The target was a type III secretion protein from Methylobacterium, possibly a single domain of it.

Target sequence: MPARTSGAGVAYSDGSTIGEALRALLGPEAGLDADGRVRLDFRGDVTLVLECPAGAEVAFLHAAVLRSDAAEHLRSALSWNLFGLPLPGAWLAFDAPERTILLCRTVPRRCDGGQLDTILAEHLGAVATLRERFAAASGEPEAAQPFASESYTFRL

Starting antibody Fv, with VH and VL each numbered sequentially: VH: QVQLKQSGAELVRPGASVKLSCKASGYTSTSYYINWLKKRPGQGLEWIARILFSIEFLYYNENFKDKATLTAEKSSSNVYMQLSSLTSEDSAVYFCAREFNDDDNPAAIYLGVWGTGTTVTVSS VL: DIVMTQSQKFMSTSGGDRVSITCKTSQNVEGYLAWFQQKPGQSPKLLIYSASKRYTGVSDRFTGSGSGTEFIFTISYAQSEDLADYFCHQTKTSLQTFGAGTKLELK

Backbone model:
């Protein structure tokens, strides 16, 4: 449990809303641990981590995309954060202690199991896409093109 | 309405693998679990595993973790269970079943729709 | 593992009588319990879920009761079509478990 008192309904209400969604989606034994976290393991070495920090207005969902601290990979991550990600409202972040690039997003503190299913599905798809991008990028040097590329002309 | 169609009977040799299929029809949502269960004569049903079709979230019975592998194929609405390293102990009828949640307690799940079963016979 | 015990392996009916089948659980499963019917060569059919709720299309001759560790399934007026195996099933835990079944036979 976070450091909130047991009589503070707001803290339990925030965690319980995601906790209720987890139980509805994953079964009656599912839930956040004492630190407000849950780890969900998927095929293909993908782990989604959902975190509900005490006192925060939102929860956070994150997953590893690439274990690397190479400058080229960090540059790509920052570049894709500027309008290039496959999931709106998500971002790439670097977890320095683990030398790992994470895909992160916020999650509403109130959701039902169906909404949580959609959120998880979107994140899994984006992780797969970004892993493919990193795998493809190692042999292609960045071209020095102006920002008038086709990315702005085909988004209608 | 909602139906689960299972693949046909299998006669296999010890040590081989077999892949069983379960095809869902009549659904418009991908947010559902398919469970796999084993039935041997004179024994109760054994629960093997469940998979959430939408995101392939998996739960396995510990006793089947090294025996069974579940996958989903979105394009065909199929769920598969591969059984590996077959022995005579694996001869059984295998069922797939779809979960539903109790509206009054969404954490409570039950198996409402069942496939017709697939008989696997492992010959020596 | 939650062990599901159906102490009566067989029960007999003359038709038209009340039949009750008991399921005991080794741990408290609250109300996370279901009852199934299975006839030879067929798939299981769900009759009762959440201890006492009838599944869609199930006759009101079938009822379930109990909570915690002791559950009863009742057929109010047994008919020839009710001759089958009946199992309990718990879903309180991630590892789902089933009773071994009670076979309802004609006297």
């Amino acid at each position: 449990m976070p450091a909130r008192t047991s009589g503070a309904g707001v803290a339990y209400s925030d965690g319980s809303t995601i906790g209720e969604a987890l139980r509805a989606l994953l079964g009656p034994e599912a839930g956040l641990d004492a630190d407000g976290r849950v780890r969900l393991d998927f095929r293909g070495d993908v782990t989604l981590v959902l975190e509900c920090p005490a006192g925060a207005e939102v929860a956070f969902l994150h997953a590893a995309v690439l274990r690397s601290d190479a400058a080229e990979h960090l540059r790509s991550a920052l570049s894709w954060n500027l309008f290039g990600l496959p999931l709106p409202g998500a971002w790439l972040a670097f977890d320095a202690p683990e030398r790992t690039i994470l895909l992160c997003r916020t999650v509403p503190r109130r959701c039902d199991g169906g909404q949580l299913d959609t959120i998880l599905a979107e994140h899994l798809g984006a992780v797969a896409t970004l892993r493919e991008r990193f795998a493809a990028a190692s042999g292609e040097p960045e071209a020095a093109q102006p920002f008038a590329s086709e990315s702005y002309t085909f988004r209608l | 309405q909602v139906q689960l169609k299972q693949s046909g009977a299998e006669l296999v040799r010890p040590g081989a693998s077999v892949k069983l299929s379960c095809k869902a029809s009549g659904y418009t949502s991908t947010s559902y679990y398919i469970n796999w269960l084993k039935k041997r004569p004179g024994q109760g049903l054994e629960w093997i595993a469940r998979i959430l079709f939408s995101i392939e979230f998996l739960y396995y019975n510990e006793n089947f973790k090294d025996k069974a592998t579940l996958t989903a194929e979105k394009s065909s609405s199929n769920v598969y269970m591969q059984l590996s390293s077959l022995t005579s102990e694996d001869s059984a009828v295998y069922f797939c079943a779809r979960e539903f949640n109790d509206d009054d307690n969404p954490a409570a799940i039950y198996l409402g729709v069942w496939g017709t079963g697939t008989t696997v016979t492992v010959s020596s | 593992d939650i062990v599901m015990t159906q102490s009566q392996k067989f029960m007999s009916t003359s038709g038209g009588d009340r039949v009750s089948i008991t399921c005991k659980t080794s741990q408290n499963v609250e109300g996370y319990l279901a009852w199934f019917q299975q006839k030879p060569g067929q798939s299981p059919k769900l009759l009762i879920y959440s201890a006492s709720k009838r599944y869609t299309g199930v006759s009101d001759r079938f009822t379930g009761s109990g909570s915690g560790t002791e559950f009863i399934f009742t057929i109010s007026y047994a008919q020839s079509e009710d001759l089958a195996d009946y199992f309990c099933h718990q879903t309180k835990t991630s590892l789902q478990t089933f009773g071994a079944g009670t076979k309802l036979e004609l006297k």

All structures and changes in binding described here were computed from a model's assessment of each mutant's interface, and none was measured.

## Mutant 1: VH Leu52 and Ile55

VH Leu52→Phe and VH Ile55→Leu, both in CDR-H2, together greatly reduced predicted binding. In the starting design, VH Leu52 lay against target Leu25, while VH Ile55 met a hydrophobic patch of target Phe42, Leu120, Ala121 and Leu124. The mutant could not be placed reliably. Both swaps preserved nonpolar character, suggesting that shape mattered at one or both sites.

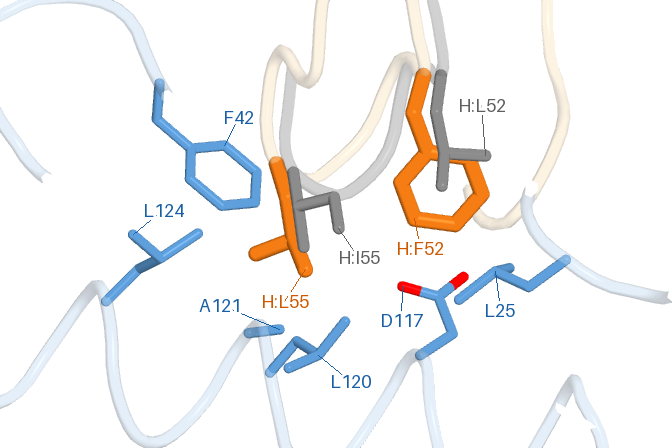
VH Leu52→Phe and Ile55→Leu, overlaid on the earlier pose near target Leu25, Phe42 and Leu120, with old side chains gray, new ones orange and target residues blue. Throughout, dashed lines are the polar contacts of just the one model drawn; the text counts only contacts that most of the models share.

## Mutant 2: VL Tyr32

VL Tyr32→Ala, in CDR-L1, improved predicted binding and became the incumbent. Neither side chain touched the target consistently, but the pose shifted, and VH Phe57 traded target Leu40 for Phe154. The benefit was presumably indirect, and the contacts did not establish its cause.

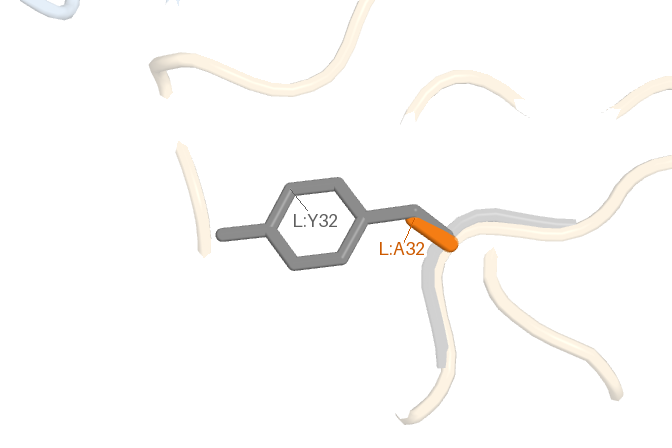
VL Tyr32→Ala, with the old binder overlaid on the new pose and no target residue near enough to draw.

## Mutant 3: VH Phe57

With VH Phe57→Leu in CDR-H2, the antibody was expected to be a weaker binder than the incumbent. The phenyl ring had rested against target Leu26 and Phe154; in a shifted pose, leucine reached Leu26, Leu40 and Phe42. It thus still found hydrophobic partners, but may have covered them less well than a broad, flat ring.

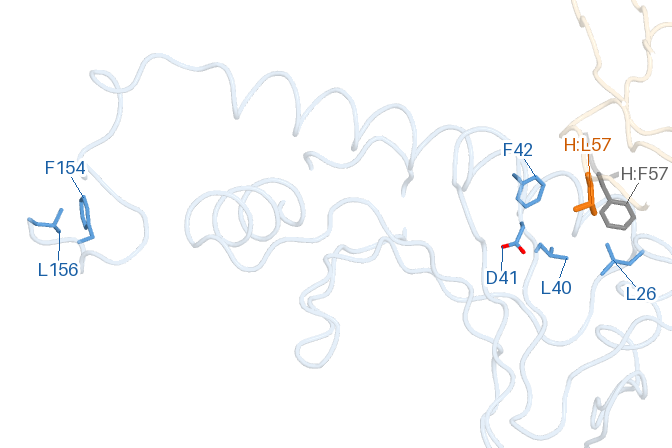
VH Phe57→Leu among target Leu26, Leu40, Phe42 and Phe154.

## Mutant 4: VH Ile55 and Ala107

Combining VH Ile55→Lys with VH Ala107→Trp reduced predicted binding sharply. No dependable pose remained to replace the contacts of VH Ile55 with the hydrophobic patch, or those of VH Ala107, in CDR-H3, with target Arg23 and Pro28. Burying a lysine charge is costly, and tryptophan may have been too bulky, but the two effects could not be separated.

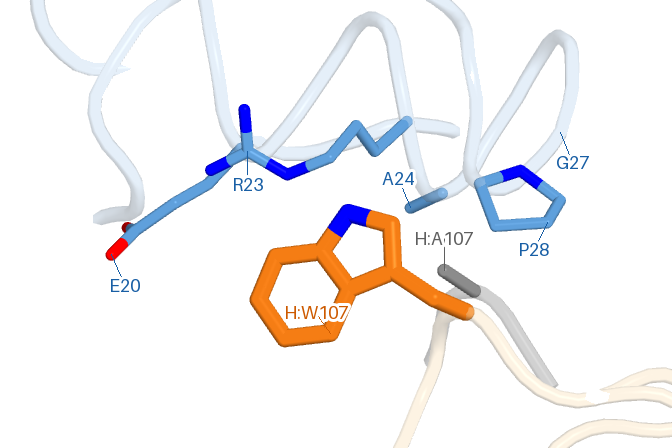
VH Ala107→Trp, overlaid on the earlier pose near target Arg23, Ala24 and Pro28.

## Mutant 5: VH Ile55 and VL Thr93

The pair VH Ile55→Gly and VL Thr93→Ile gave what was expected to be a much weaker binder. The model found no convincing placement for it. VL Thr93, in CDR-L3, had only grazed target Pro28 and Glu29, whereas glycine removed the whole side chain that had occupied the hydrophobic patch. The VH swap was therefore the likelier cause, though it was not isolated.

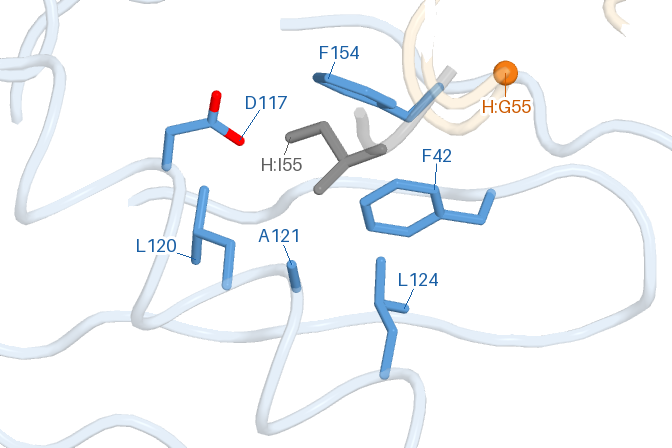
VH Ile55→Gly, overlaid on the earlier pose near target Phe42, Leu120, Ala121 and Leu124.

## Mutant 6: VH Ser31

After VH Ser31→Asp in CDR-H1, predicted binding was reduced. Serine had hydrogen-bonded to Asp117 on a target helix, and aspartate instead brought a negative charge close to that carboxylate, probably turning attraction into repulsion. The pose also moved, taking VH Phe57 from target Phe154 back to Leu40.

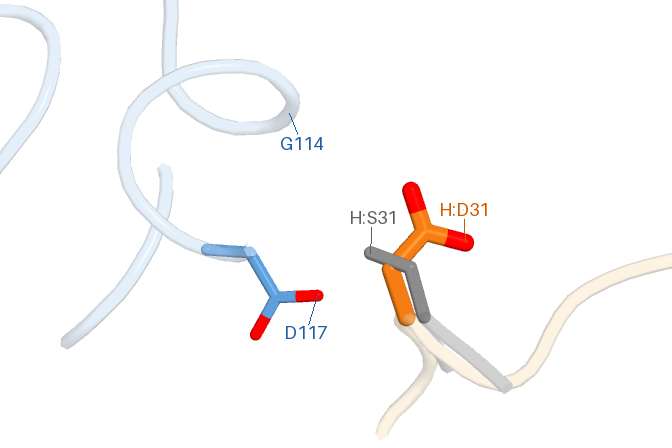
VH Ser31→Asp beside target Gly114 and Asp117.

## Mutant 7: VH Phe57 and Ala107

VH Phe57→Tyr with VH Ala107→Ser left predicted binding about the same, and neither swap was kept. In an altered pose, the tyrosine met target Leu26, Leu40 and Phe42 and no longer reached Phe154. The serine retained target Arg23 but lost Pro28, and VH Leu58 came against target Arg43. Tyrosine had the same partners as the leucine of mutant 3 yet fared better, consistent with a preference for a ring, although the second swap clouded the comparison.

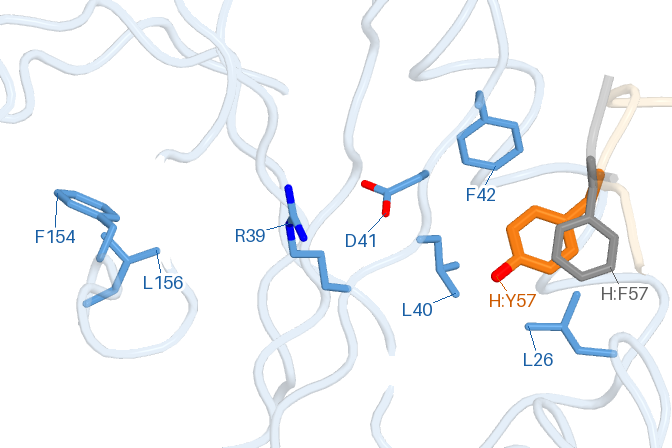
VH Phe57→Tyr near target Leu26, Leu40, Phe42 and Phe154.

## Mutant 8: VH Glu56

Predicted binding was essentially unchanged by VH Glu56→Phe in CDR-H2, so the incumbent stood. Glutamate had leaned on target Tyr152, while phenylalanine found no lasting partner as the pose shifted. That peripheral contact apparently contributed little.

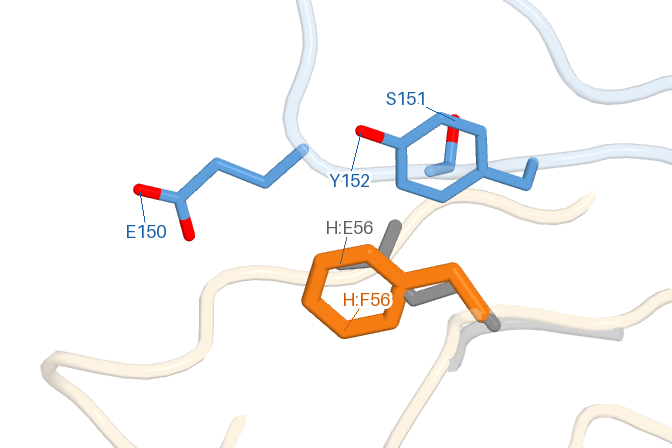
VH Glu56→Phe near target Glu150, Ser151 and Tyr152.

## Mutant 9: VH Leu52

Made alone, VH Leu52→Phe greatly reduced predicted binding. Leucine had sat against target Leu25, and with phenylalanine no reliable complex emerged, perhaps because the rigid ring did not fit beside that helix. This swap could have accounted for mutant 1 by itself, leaving the effect of VH Ile55→Leu unknown.

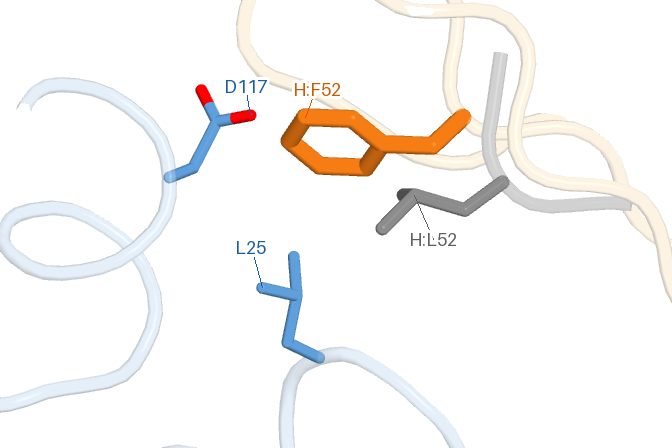
VH Leu52→Phe beside target Leu25 and Asp117.

## Mutant 10: VH Ile55 and Phe57

An antibody carrying VH Ile55→Trp and VH Phe57→Val was expected to be a far weaker binder. The original residues had covered the hydrophobic patch and target Leu26 and Phe154, and their replacements yielded no trustworthy pose. Tryptophan may have crowded the patch, or valine may have been too short to replace the ring.

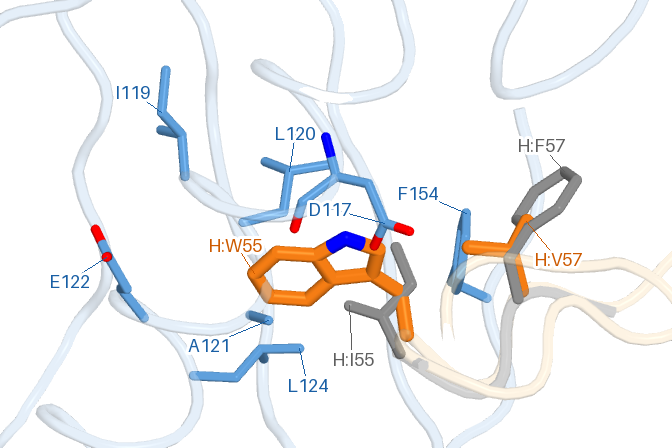
VH Ile55→Trp and Phe57→Val, overlaid on the earlier pose near target Leu120, Ala121, Leu124 and Phe154.

## Mutant 11: VL Ser94

VL Ser94→Thr, in CDR-L3, made no appreciable difference to predicted binding and was not retained. Like serine, threonine hydrogen-bonded to Glu29 in a target loop through both backbone and side chain, so the conserved hydroxyl seemed to serve equally well. The pose shifted, and VH Phe57 added target Leu40 without evident benefit.

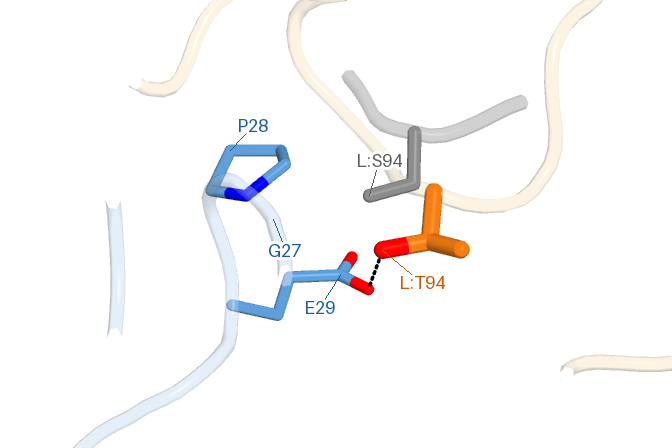
VL Ser94→Thr beside target Pro28 and Glu29.

## Mutant 12: VH Tyr33

The CDR-H1 swap VH Tyr33→Leu reduced predicted binding. Tyrosine had both nestled against target Leu25 and hydrogen-bonded to its backbone. Leucine, shorter and without a polar group, merely brushed target Ala8 and Leu25, which plausibly explained the decline. In the shifted pose, VH Leu52 gained target Asp117 and VH Pro106 lost target Ala24.

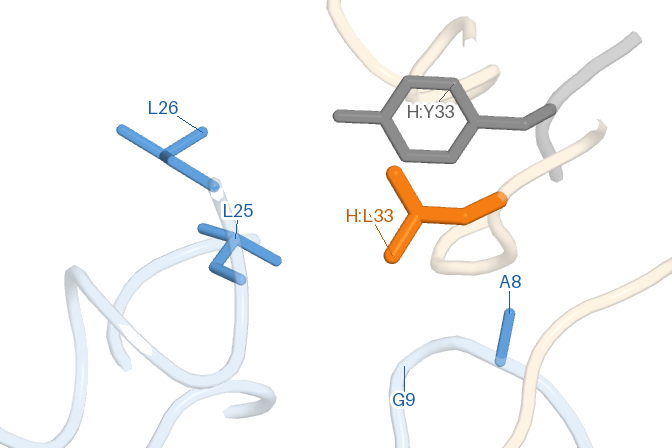
VH Tyr33→Leu near target Ala8, Leu25 and Leu26.

## Mutant 13: VH Tyr33

With VH Tyr33→Trp, predicted binding was greatly improved, and this mutant became the incumbent. Tryptophan, whose ring NH is a donor, kept the hydrogen bond to the target Leu25 backbone, while its nonpolar contact moved to Leu26. As the pose adjusted, VH Ile109 reached target Pro28, VH Phe57 exchanged target Phe154 for Leu40, and VL Ser94 lost its backbone bond to target Glu29. Set beside mutant 12, this suggested that the site rewarded a large aromatic surface combined with a donor.

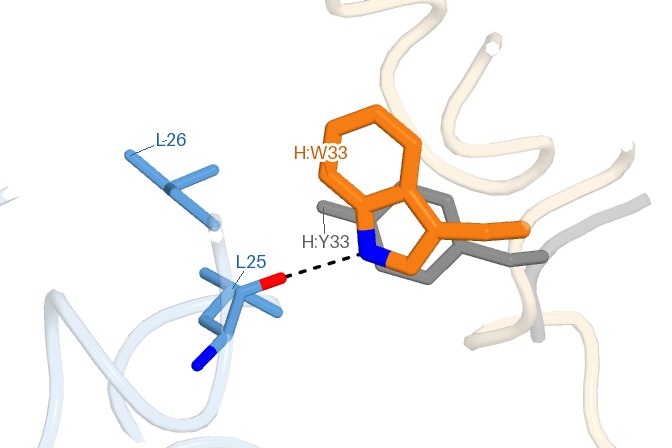
VH Tyr33→Trp beside target Leu25 and Leu26.

## Mutant 14: VH Arg50 and Phe57

VH Arg50→Glu and VH Phe57→Tyr together left predicted binding far below that of the new incumbent. VH Arg50, in CDR-H2, had hydrogen-bonded to the target Leu26 backbone, and VH Phe57 had covered target Leu26, Leu40 and Phe42. The mutant had no well-defined pose. Since the tyrosine had been tolerated in mutant 7, suspicion fell on glutamate, which cannot donate to a backbone carbonyl as arginine can.

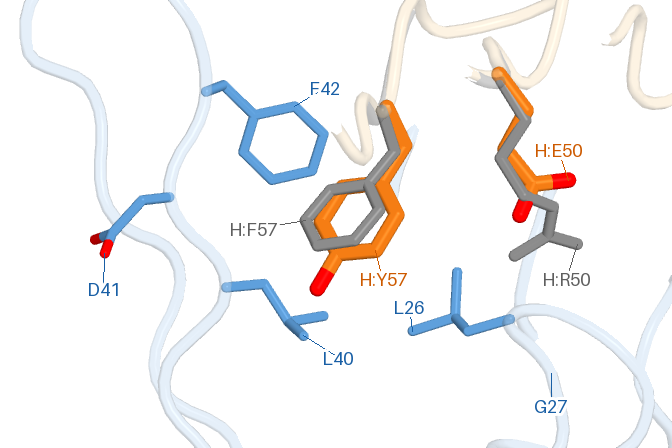
VH Arg50→Glu and Phe57→Tyr, overlaid on the earlier pose near target Leu26, Gly27, Leu40 and Phe42.

## Mutant 15: VH Leu52 and VL Thr91

A much weaker binder was expected from VH Leu52→Ile paired with VL Thr91→Ile. The VH isoleucine kept target Leu25 and added Leu26, while VL position 91, in CDR-L3, only skimmed target Pro28 before and after. However, the pose moved, VH Tyr59 lost its hydrogen bond to the target Leu26 backbone, and VH Ile109 left Pro28. The branching of isoleucine at VH position 52 may have displaced the interface, though the VL swap could also have contributed.

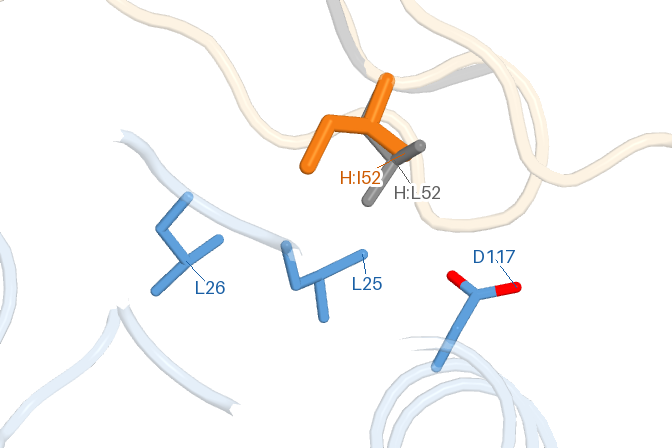
VH Leu52→Ile near target Leu25, Leu26 and Asp117, with the old binder overlaid on the new pose.

## Mutant 16: VH Ile109 and VL Ser94

VH Ile109→Phe with VL Ser94→Asn improved predicted binding, and both swaps were carried forward. The CDR-H3 phenylalanine stayed on target Pro28, and aromatic rings often stack well against proline. The asparagine kept the side-chain hydrogen bond to target Glu29, restored the backbone one and also lay closely against that residue. VH Pro106 lost target Ala24. Either swap, or both, could have supplied the gain.

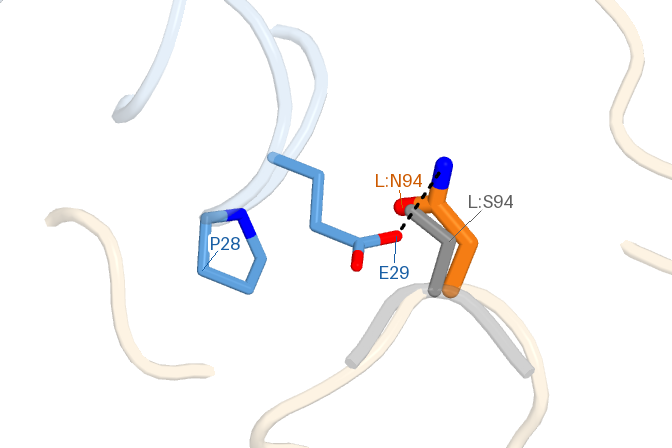
VL Ser94→Asn beside target Pro28 and Glu29.

## The final design and the target's preferences

The best design overall was mutant 16, which carried VH Tyr33→Trp, VH Ile109→Phe, VL Tyr32→Ala and VL Ser94→Asn. It had a confidently modelled interface and was expected to be a much stronger binder than the starting antibody.

Final sequence: VH: QVQLKQSGAELVRPGASVKLSCKASGYTSTSYWINWLKKRPGQGLEWIARILFSIEFLYYNENFKDKATLTAEKSSSNVYMQLSSLTSEDSAVYFCAREFNDDDNPAAFYLGVWGTGTTVTVSS VL: DIVMTQSQKFMSTSGGDRVSITCKTSQNVEGALAWFQQKPGQSPKLLIYSASKRYTGVSDRFTGSGSGTEFIFTISYAQSEDLADYFCHQTKTNLQTFGAGTKLELK

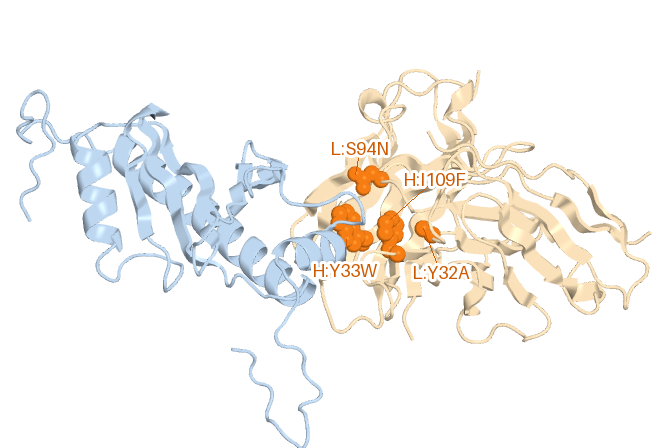
The whole final complex, with the target pale blue, the binder pale orange and side chains that differ from the start as orange spheres.

The predictions favored a binder that offered both nonpolar surface and hydrogen-bond donors to the end of the target helix at Leu25 and Leu26. Tryptophan served best at VH position 33, supported by VH Arg50 and Tyr59 on the target backbone and by VH Leu52 against Leu25. The adjoining hydrophobic surface, made of target Leu40, Phe42, Leu120, Ala121 and Leu124, was suited by VH Ile55 and an aromatic ring at VH position 57. Target Asp117 was matched by the neutral hydroxyls of VH Ser31 and Ser54. At the target's Pro28–Glu29 loop, the favored pairing was VH Phe109 with a polar residue, asparagine, at VL position 94. Away from the contacts, alanine was preferred to tyrosine at VL position 32.

The predictions argued against a negative charge facing target Asp117, leucine in place of the rings at VH positions 33 and 57, and phenylalanine at VH position 52. Replacing VH Ile55, reversing the charge of VH Arg50 and putting isoleucine at VH position 52 also appeared best avoided, although each was seen only alongside another swap.